# Residue replacements in a minibinder for a LytTR-type domain

The target is an HTH LytTR-type domain-containing protein from Bacillaceae: MKITIQEDDNCQETEVQITCRQTDSSILELVKILSISNKERLSGERNGELHLLQPESIYYIESVDNTVFLYDKNAVYQSSLKLYQIEESHFSPDLIRISKSVIVNLSKVEKLKPTLGRKLTATLTNGEKVIISRQYVPQLKHKLGLGKEE

The starting design is a 69-residue minibinder: QRNRRFPGIEVIAQHIPKEARPLARALARAFDNPEARARAQRLLNQLRPYVSPEDYERLREDFEQVYGQ

Co-folded model of the target and the binder:
């Protein structure tokens, strides 16, 4: 099997192209491995059932006493992943750590307001509020292009 | 602190199955944030199958104490 890596400064999204004579079980296994690496869904447990959740539907993720909860519009699910694992898995570019215990979905953030202690309060599209801790404010502003000097 | 502000939380801590204890702790933490009504509501709904109707009503009373409705 020949593997070629080509770097392109104009690349918008990493692309994998498989050229083969026919799609067999070995090719399907490669596709499965690649799909796991680019996993589009978070799994969450509720009432003993495993749910496959779209990352875009999650409002925020919270760790409480080493248990990770996924909050969508109307339900809460328990994840088997730790917050750092969710960050490293690249489920969505909009899932951003905002404190030691919380990851927020930026696509669900409607507005940001400064609050005491150099924190920010994010109001989500459903009216919920989450706090961006002081240590995480610079990274969030950088992600949004708000605090960067040109 | 033995914080007695939330009698429903205290009562269910004695009776709740082990697998539901993280939900109860998350609910208690949500009660420390008056802006977390929707979070607390999801957690309360999820706890319902693990508690008696009497204990659930005590949790609802705690919920109303924090969020007012």
């Amino acid at each position: 099997m020949k593997i070629t890596i080509q770097e392109d400064d104009n690349c918008q999204e990493t692309e994998v192209q498989i050229t083969c004579r026919q799609t067999d079980s070995s090719i399907l296994e490669l596709v499965k491995i690649l799909s796991i690496s680019n996993k589009e869904r978070l799994s969450g447990e509720r009432n003993g059932e495993l749910h496959l959740l779209q990352p875009e539907s999650i409002y925020y993720i919270e760790s409480v006493d080493n248990t990770v909860f996924l909050y969508d519009k109307n339900a809460v699910y328990q994840s088997s992943l730790k917050l750092y694992q969710i960050e490293e898995s690249h489920f969505s570019p909009d899932l951003i750590r905002i404190s030691k215990s919380v990851i927020v979905n930026l696509s669900k953030v409607e507005k940001l307001k400064p609050t005491l202690g150099r924190k920010l309060t994010a109001t989500l599209t459903n009216g919920e509020k989450v706090i961006i801790s002081r240590q995480y404010v610079p990274q969030l502003k950088h992600k949004l292009g708000l605090g960067k000097e040109e | 602190q033995r914080n007695r502000r939330f009698p429903g939380i205290e009562v269910i801590a004695q009776h709740i199955p082990k697998e539901a204890r993280p939900l109860a702790r998350a609910l208690a933490r949500a009660f420390d944030n008056p802006e977390a009504r929707a979070r607390a509501q999801r957690l309360l709904n999820q706890l319902r199958p693990y508690v008696s109707p009497e204990d659930y009503e005590r949790l609802r009373e705690d919920f109303e104490q924090v969020y007012g409705q």

The site lies mostly on the target's strands. It offers aromatic and aliphatic side chains (Tyr60, Val64, Phe69, Tyr71, Val76), acidic ones (Glu62, Asp65, Glu128) and a loop from Asp72 to Ala75. The binder meets it with helices 2 and 3. All structures and binding effects here are computed estimates, untested by experiment.

Each mutant is made from, and compared with, the running best, initially the starting design.

## R25K/L43E

What happens with lysine at position 25 in helix 2 and glutamate at 43 in helix 3?

Prediction: The mutant ranks far lower and is discarded. Binder Arg25 forms a salt bridge with target Asp65, and Leu43 rests on target Tyr71 and Val76, but the mutant has no reliable pose. Lysine preserves the charge, so placing glutamate against a hydrophobic patch is the likelier problem, though neither replacement is tested alone.

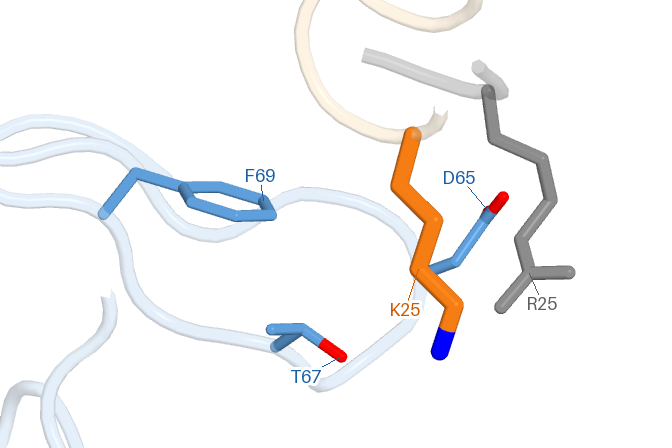
R25K near target Asp65, Thr67 and Phe69, with the old side chain gray, the new one orange and target residues blue. Each close-up shows one of several predicted models, with close polar atoms joined by dashes; the discussion ignores those that don't recur across predictions.

## R39A

How does alanine compare with arginine at position 39 in helix 3?

Prediction: Binding is expected to weaken, so arginine stays. Binder Arg39 lies against target Tyr60 and Tyr71, pairs with Glu62, and hydrogen-bonds to Tyr60 and, through backbone, Glu128. The mutant cannot be placed confidently, plausibly because a methyl group supplies neither reach nor charge.

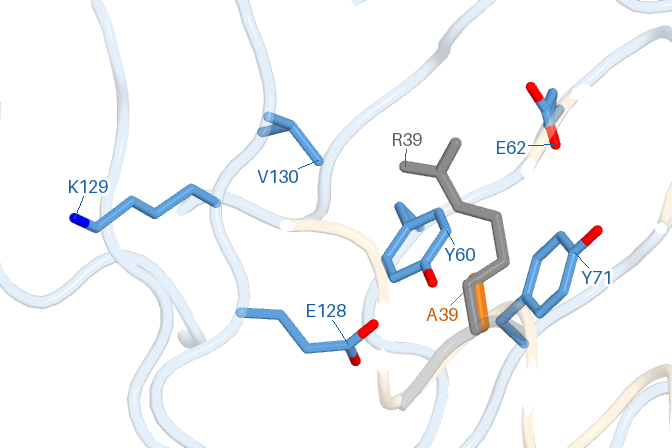
R39A overlaid on the earlier pose, near target Tyr60, Glu62 and Tyr71.

## P22W

What does tryptophan do at position 22 in helix 2?

Prediction: It is far inferior by the score, and proline remains. Binder Pro22 touches target Thr67, whereas the mutant finds no dependable binding mode. The bulky indole may not fit, or the helix may need proline's rigidity.

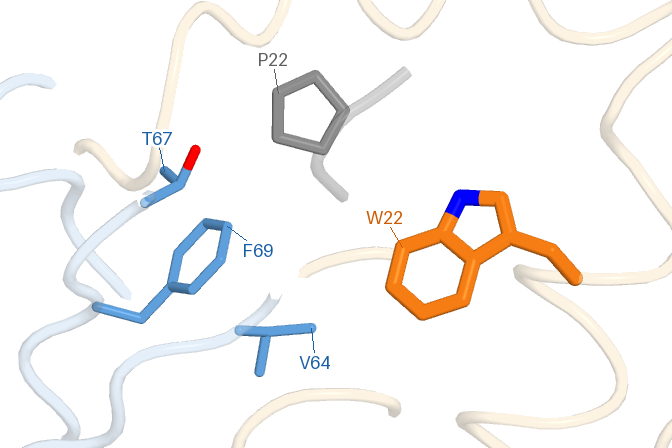
P22W overlaid on the earlier pose, near target Val64, Thr67 and Phe69.

## L23Y

How does tyrosine fare at position 23 in helix 2?

Prediction: Binding is predicted to improve greatly, making this the running best. Binder Leu23 reaches only target Phe69. Tyr23 keeps that contact, extends to Val76 and Gln78, and hydrogen-bonds to Gln78. Its ring and hydroxyl seem suited to a hydrophobic patch with a polar edge, outweighing binder Gln46's lost packing against target Arg46.

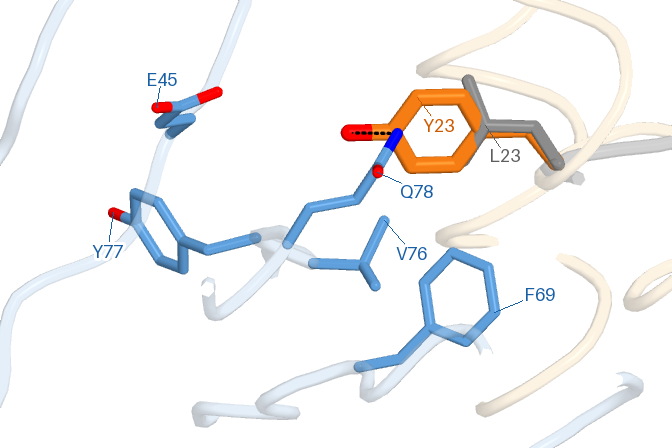
L23Y beside target Phe69, Val76 and Gln78.

## R42S

What follows from serine at position 42 in helix 3?

Prediction: The mutant ranks lower and is set aside. Binder Arg42 lies along target Tyr71 and Asn74 to Val76, hydrogen-bonds to Tyr60 and the backbone of Asp72 and Lys73, and pairs with Glu128. Ser42 bonds only to Val76's backbone. The pose shifts, drawing binder Tyr23 away from Val76 and Gln78, and a new salt bridge from binder Arg29 to target Glu62 apparently cannot compensate.

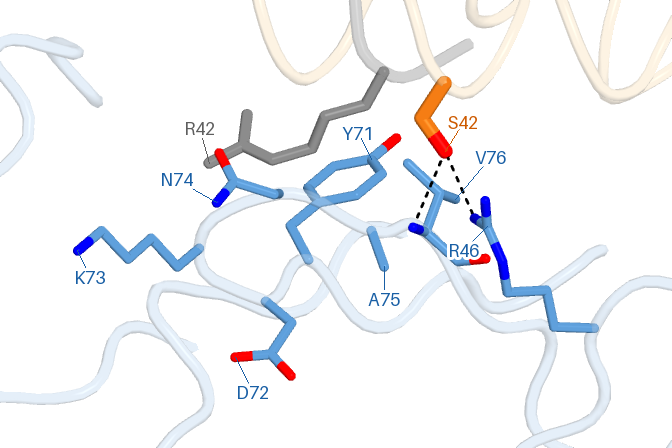
R42S beside target Tyr71 and the Asp72 to Val76 segment.

## R42D

And with aspartate at the same position?

Prediction: Expected affinity is about unchanged, and Arg42 is retained. Binder Asp42 gives up arginine's network but touches target Ala75, bonds to Val76's backbone and forms a salt bridge with target Arg46. The pose shifts with much the same side effects as for serine, so this new charge pair may be what makes up the difference.

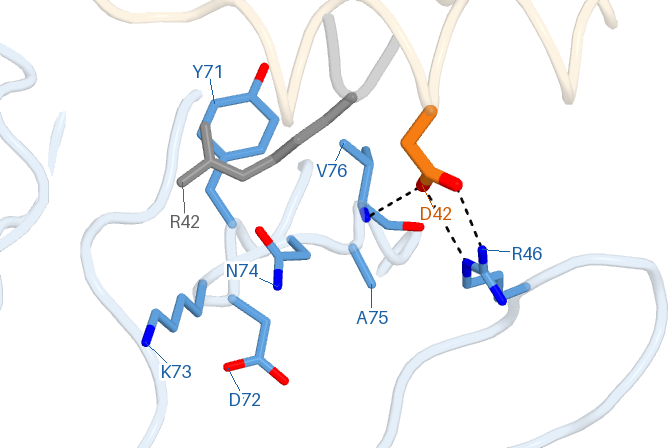
R42D beside target Arg46, Ala75 and Val76.

## P49T

What is the effect of threonine at position 49 in helix 3?

Prediction: Predicted binding is stronger, and Thr49 joins the running best. Both residues only graze target Asn47, while binder Arg25 gains packing against target Asp65. These contacts explain little. Threonine may favor the helix by restoring the backbone NH that proline lacks.

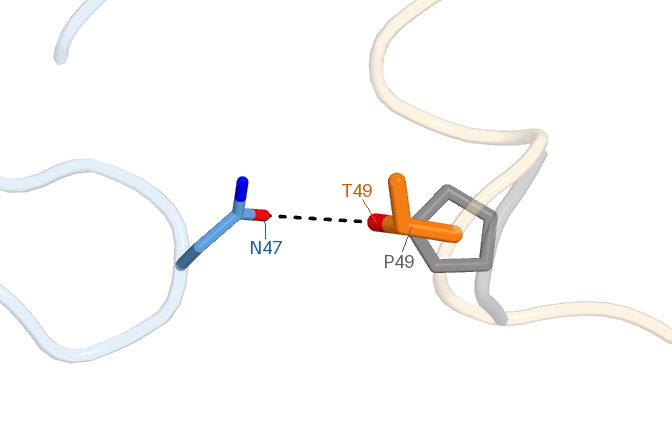
P49T near target Asn47.

## R39L

How does leucine perform at position 39?

Prediction: It is expected to reduce affinity sharply and is not kept. Binder Arg39 contacts target Tyr60 and Tyr71 and pairs with Glu62, while the leucine mutant has no trustworthy pose. Together with alanine, this suggests that hydrocarbon alone does not suit a spot beside an acidic residue.

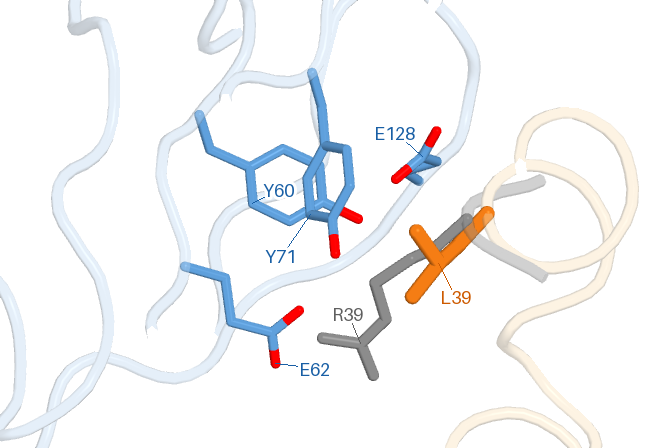
R39L near target Tyr60, Glu62 and Tyr71.

## R42N

What does asparagine offer at position 42?

Prediction: The mutant ranks far lower, leaving arginine in place. Binder Asn42 touches target Asn74 to Val76 and bonds to the backbone of Asp72 and Ala75, but loses Tyr60, Tyr71 and Glu128. It forms neither arginine's salt bridge nor aspartate's, which may matter, although the contacts do not explain why it falls further than serine.

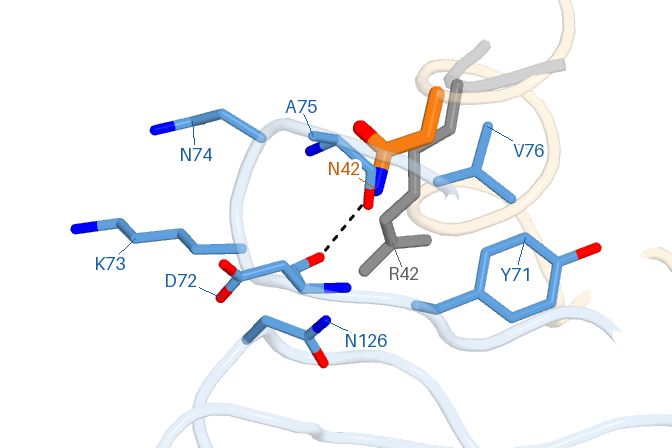
R42N beside target Asp72, Asn74, Ala75 and Val76.

## Y23L

What happens when position 23 returns to leucine?

Prediction: The reversal is predicted to impair binding, so Tyr23 stays. Binder Leu23 keeps target Phe69 but no longer reaches Val76 or Gln78, supporting the inference that tyrosine's wider coverage matters.

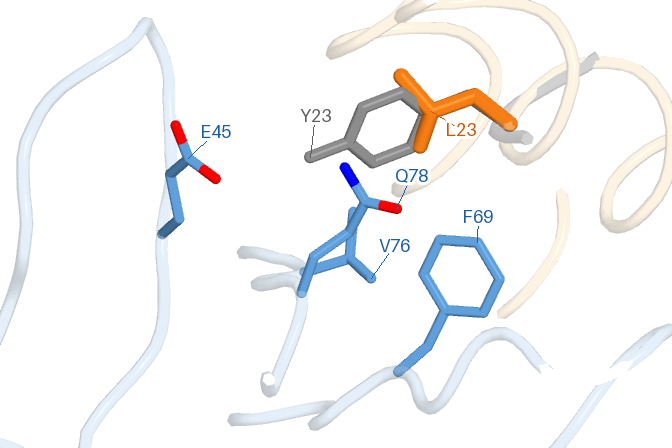
Y23L near target Phe69, Val76 and Gln78.

## A38L

How does leucine compare with alanine at position 38 in helix 3?

Prediction: The mutant is superior by the score and becomes the running best. Both binder residues contact target Glu128, and no new partner appears. Leucine may cover more of that glutamate's aliphatic stem.

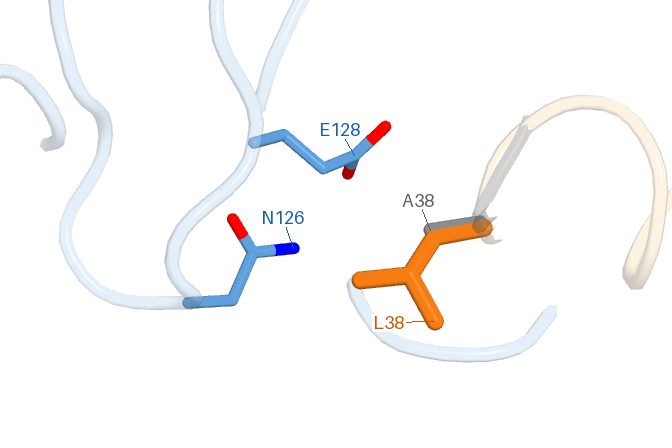
A38L near target Asn126 and Glu128.

## Y23H/Q46P

What comes of histidine at position 23 with proline at 46 in helix 3?

Prediction: Predicted binding is much weaker, and both are dropped. Binder Tyr23 spans target Phe69, Val76 and Gln78, while Gln46 touches Val76 and hydrogen-bonds to target Arg46 and Asn47. The mutant's placement is uncertain. Histidine is shorter than tyrosine, and proline lacks the side-chain amide and can kink a helix, so either could be responsible.

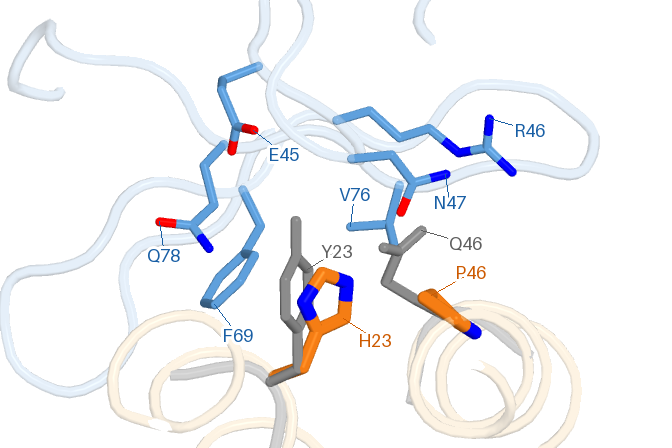
Y23H/Q46P overlaid on the earlier pose, near target Arg46, Asn47, Phe69, Val76 and Gln78.

## L38I/R42Q

How do isoleucine at 38 and glutamine at 42 fare together?

Prediction: The pair ranks far lower and is discarded. Binder Ile38 adds target Gly127 to its Glu128 contact. Gln42 retains only arginine's bonds to the backbone of target Asp72 and Lys73, while binder Arg39 picks up the salt bridge to Glu128. The thinner network at 42 is a plausible cause, but isoleucine may contribute.

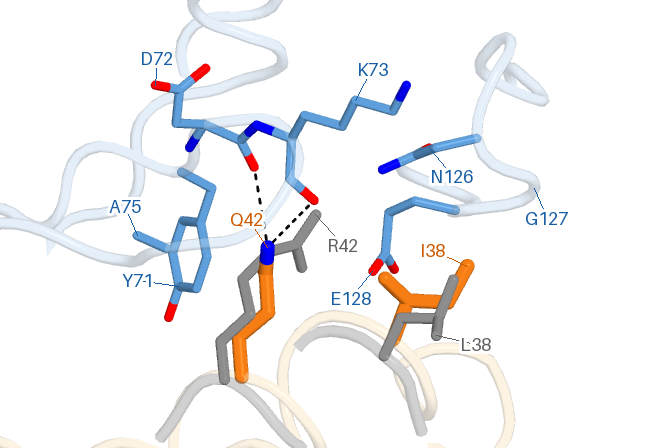
L38I/R42Q near target Asp72, Lys73, Gly127 and Glu128.

## Y50L

What does leucine do at position 50 in helix 3?

Prediction: The ranking hardly moves, and tyrosine is retained. Binder Tyr50 just brushes target Asn47 and Leu50 has no persistent target contact, so little seems to be at stake here.

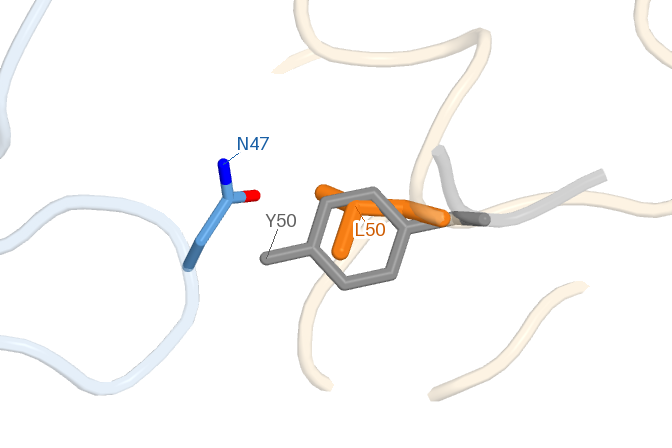
Y50L near target Asn47.

## A13M/R39K

What results from methionine at 13 in helix 1 and lysine at 39?

Prediction: The pair is expected to enhance affinity and is carried forward as the running best. Neither residue at 13 steadily touches the target. Binder Lys39 preserves arginine's packing on target Tyr60 and Tyr71 and its salt bridge to Glu62, but not its hydrogen bond to Tyr60. Binder Ala26 also loses target Val64. Lysine appears to fill the role, yet the contacts do not explain the gain, and neither replacement can take sole credit.

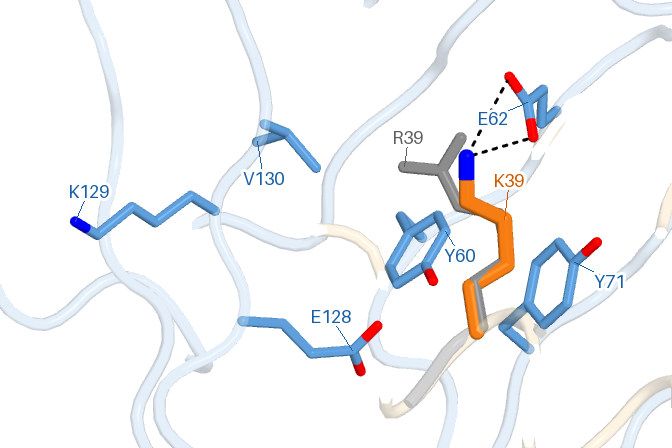
R39K beside target Tyr60, Glu62 and Tyr71.

## L38A

What happens when position 38 returns to alanine?

Prediction: Computed binding is about the same, and Leu38 stays. Either binder residue touches target Glu128. Leucine's earlier advantage may therefore depend on the surrounding sequence.

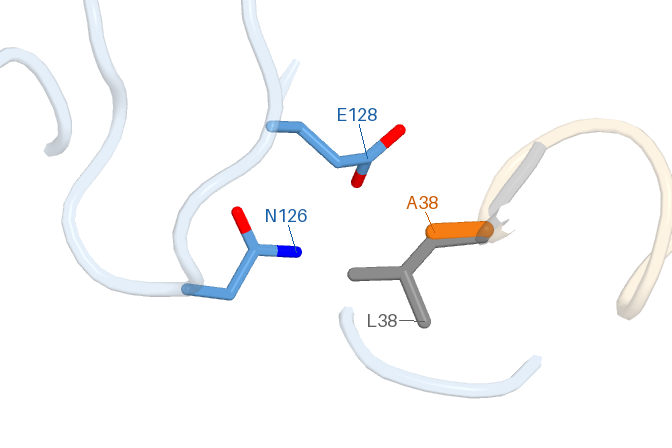
L38A near target Asn126 and Glu128.

## R29Q

How does glutamine fare at position 29 in helix 2?

Prediction: The mutant ranks about level, so arginine remains. Binder Gln29 keeps the contact with target Val64 and trades a salt bridge to Asp65 for a hydrogen bond to Glu62, apparently an even exchange.

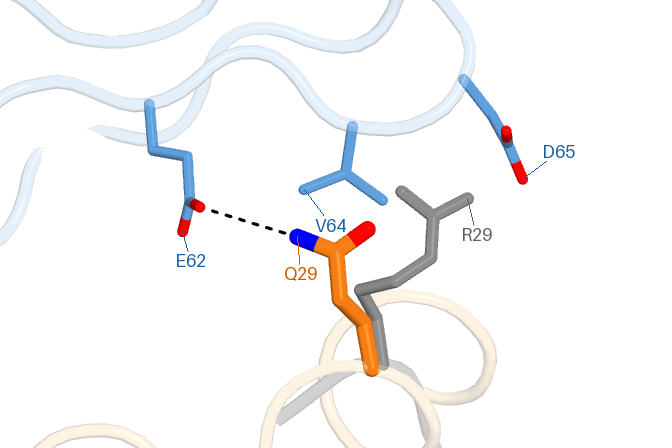
R29Q near target Glu62, Val64 and Asp65.

## Y23S/R42H

What follows from serine at 23 and histidine at 42?

Prediction: The mutant is far inferior by the score and is not adopted. No convincing pose emerges. Serine is probably too small to cover target Phe69, Val76 and Gln78, and histidine too short to span arginine's partners from Tyr60 to Glu128, but their effects cannot be separated.

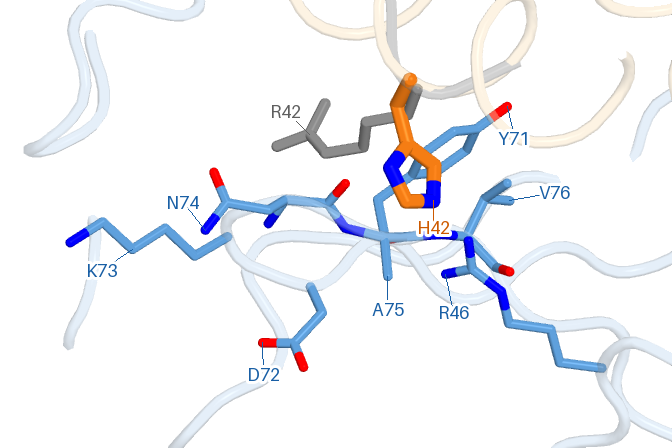
Y23S/R42H, showing R42H overlaid on the earlier pose near target Tyr71 and the Asp72 to Val76 segment.

## L38I/K39Q

What is the effect of isoleucine at 38 with glutamine at 39?

Prediction: Expected affinity falls steeply, and neither is kept. Binder Ile38 again adds target Gly127. Gln39 hydrogen-bonds to target Glu62 and Tyr71 but loses the salt bridge and the Tyr60 contact, while binder Arg42 lets go of Tyr60, Asn74 and Ala75. Losing the charge fits the alanine and leucine results, although Ile38 is present in another poorly ranked pair and may share the blame.

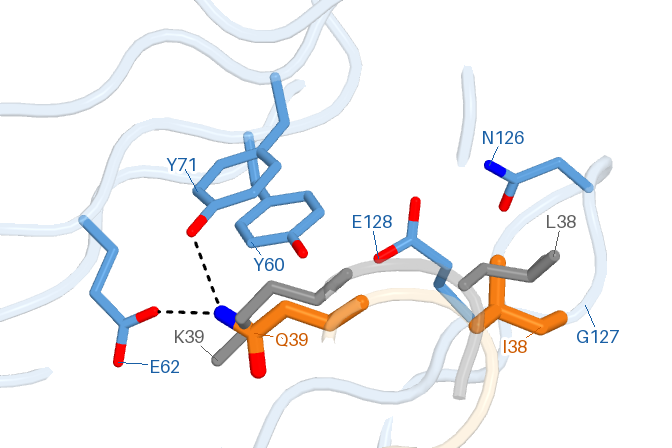
L38I/K39Q near target Tyr60, Glu62, Tyr71, Gly127 and Glu128.

## What this target wants from a binder

The best design overall carries A13M/L23Y/A38L/R39K/P49T: QRNRRFPGIEVIMQHIPKEARPYARALARAFDNPEARLKAQRLLNQLRTYVSPEDYERLREDFEQVYGQ

It ranks far higher than the start and has a confidently modeled interface, in which binder Thr49 hydrogen-bonds to target Asn47.

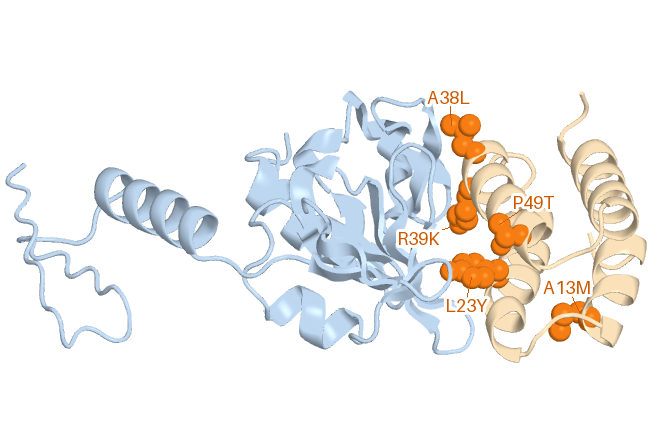
The final complex, with the target pale blue, the binder pale orange and side chains that differ from the start as orange spheres.

The predictions favor an interface carried by binder positions 23, 39 and 42. Tyrosine at 23 covers target Phe69, Val76 and Gln78. A long, positively charged side chain at 39, lysine or arginine, lies against target Tyr60 and Tyr71 and pairs with Glu62. Arginine at 42 links the target's Asp72 to Ala75 loop with Tyr60 and Glu128, and only aspartate matches it, in a shifted pose that engages target Arg46.

Around these, the models favor keeping binder Pro22 against target Thr67 and choosing threonine over proline at 49. Paired replacements suggest, less firmly, keeping Leu43 on the hydrophobic patch and Gln46 beside target Arg46 and Asn47. Positions 29 and 50 tolerate the alternatives tried, and leucine at 38 helps in one background but is neutral in another.

The predictions argue against tryptophan at 22, smaller side chains at 23, uncharged residues at 39 or 42, and the combinations that include glutamate at 43, proline at 46 or isoleucine at 38.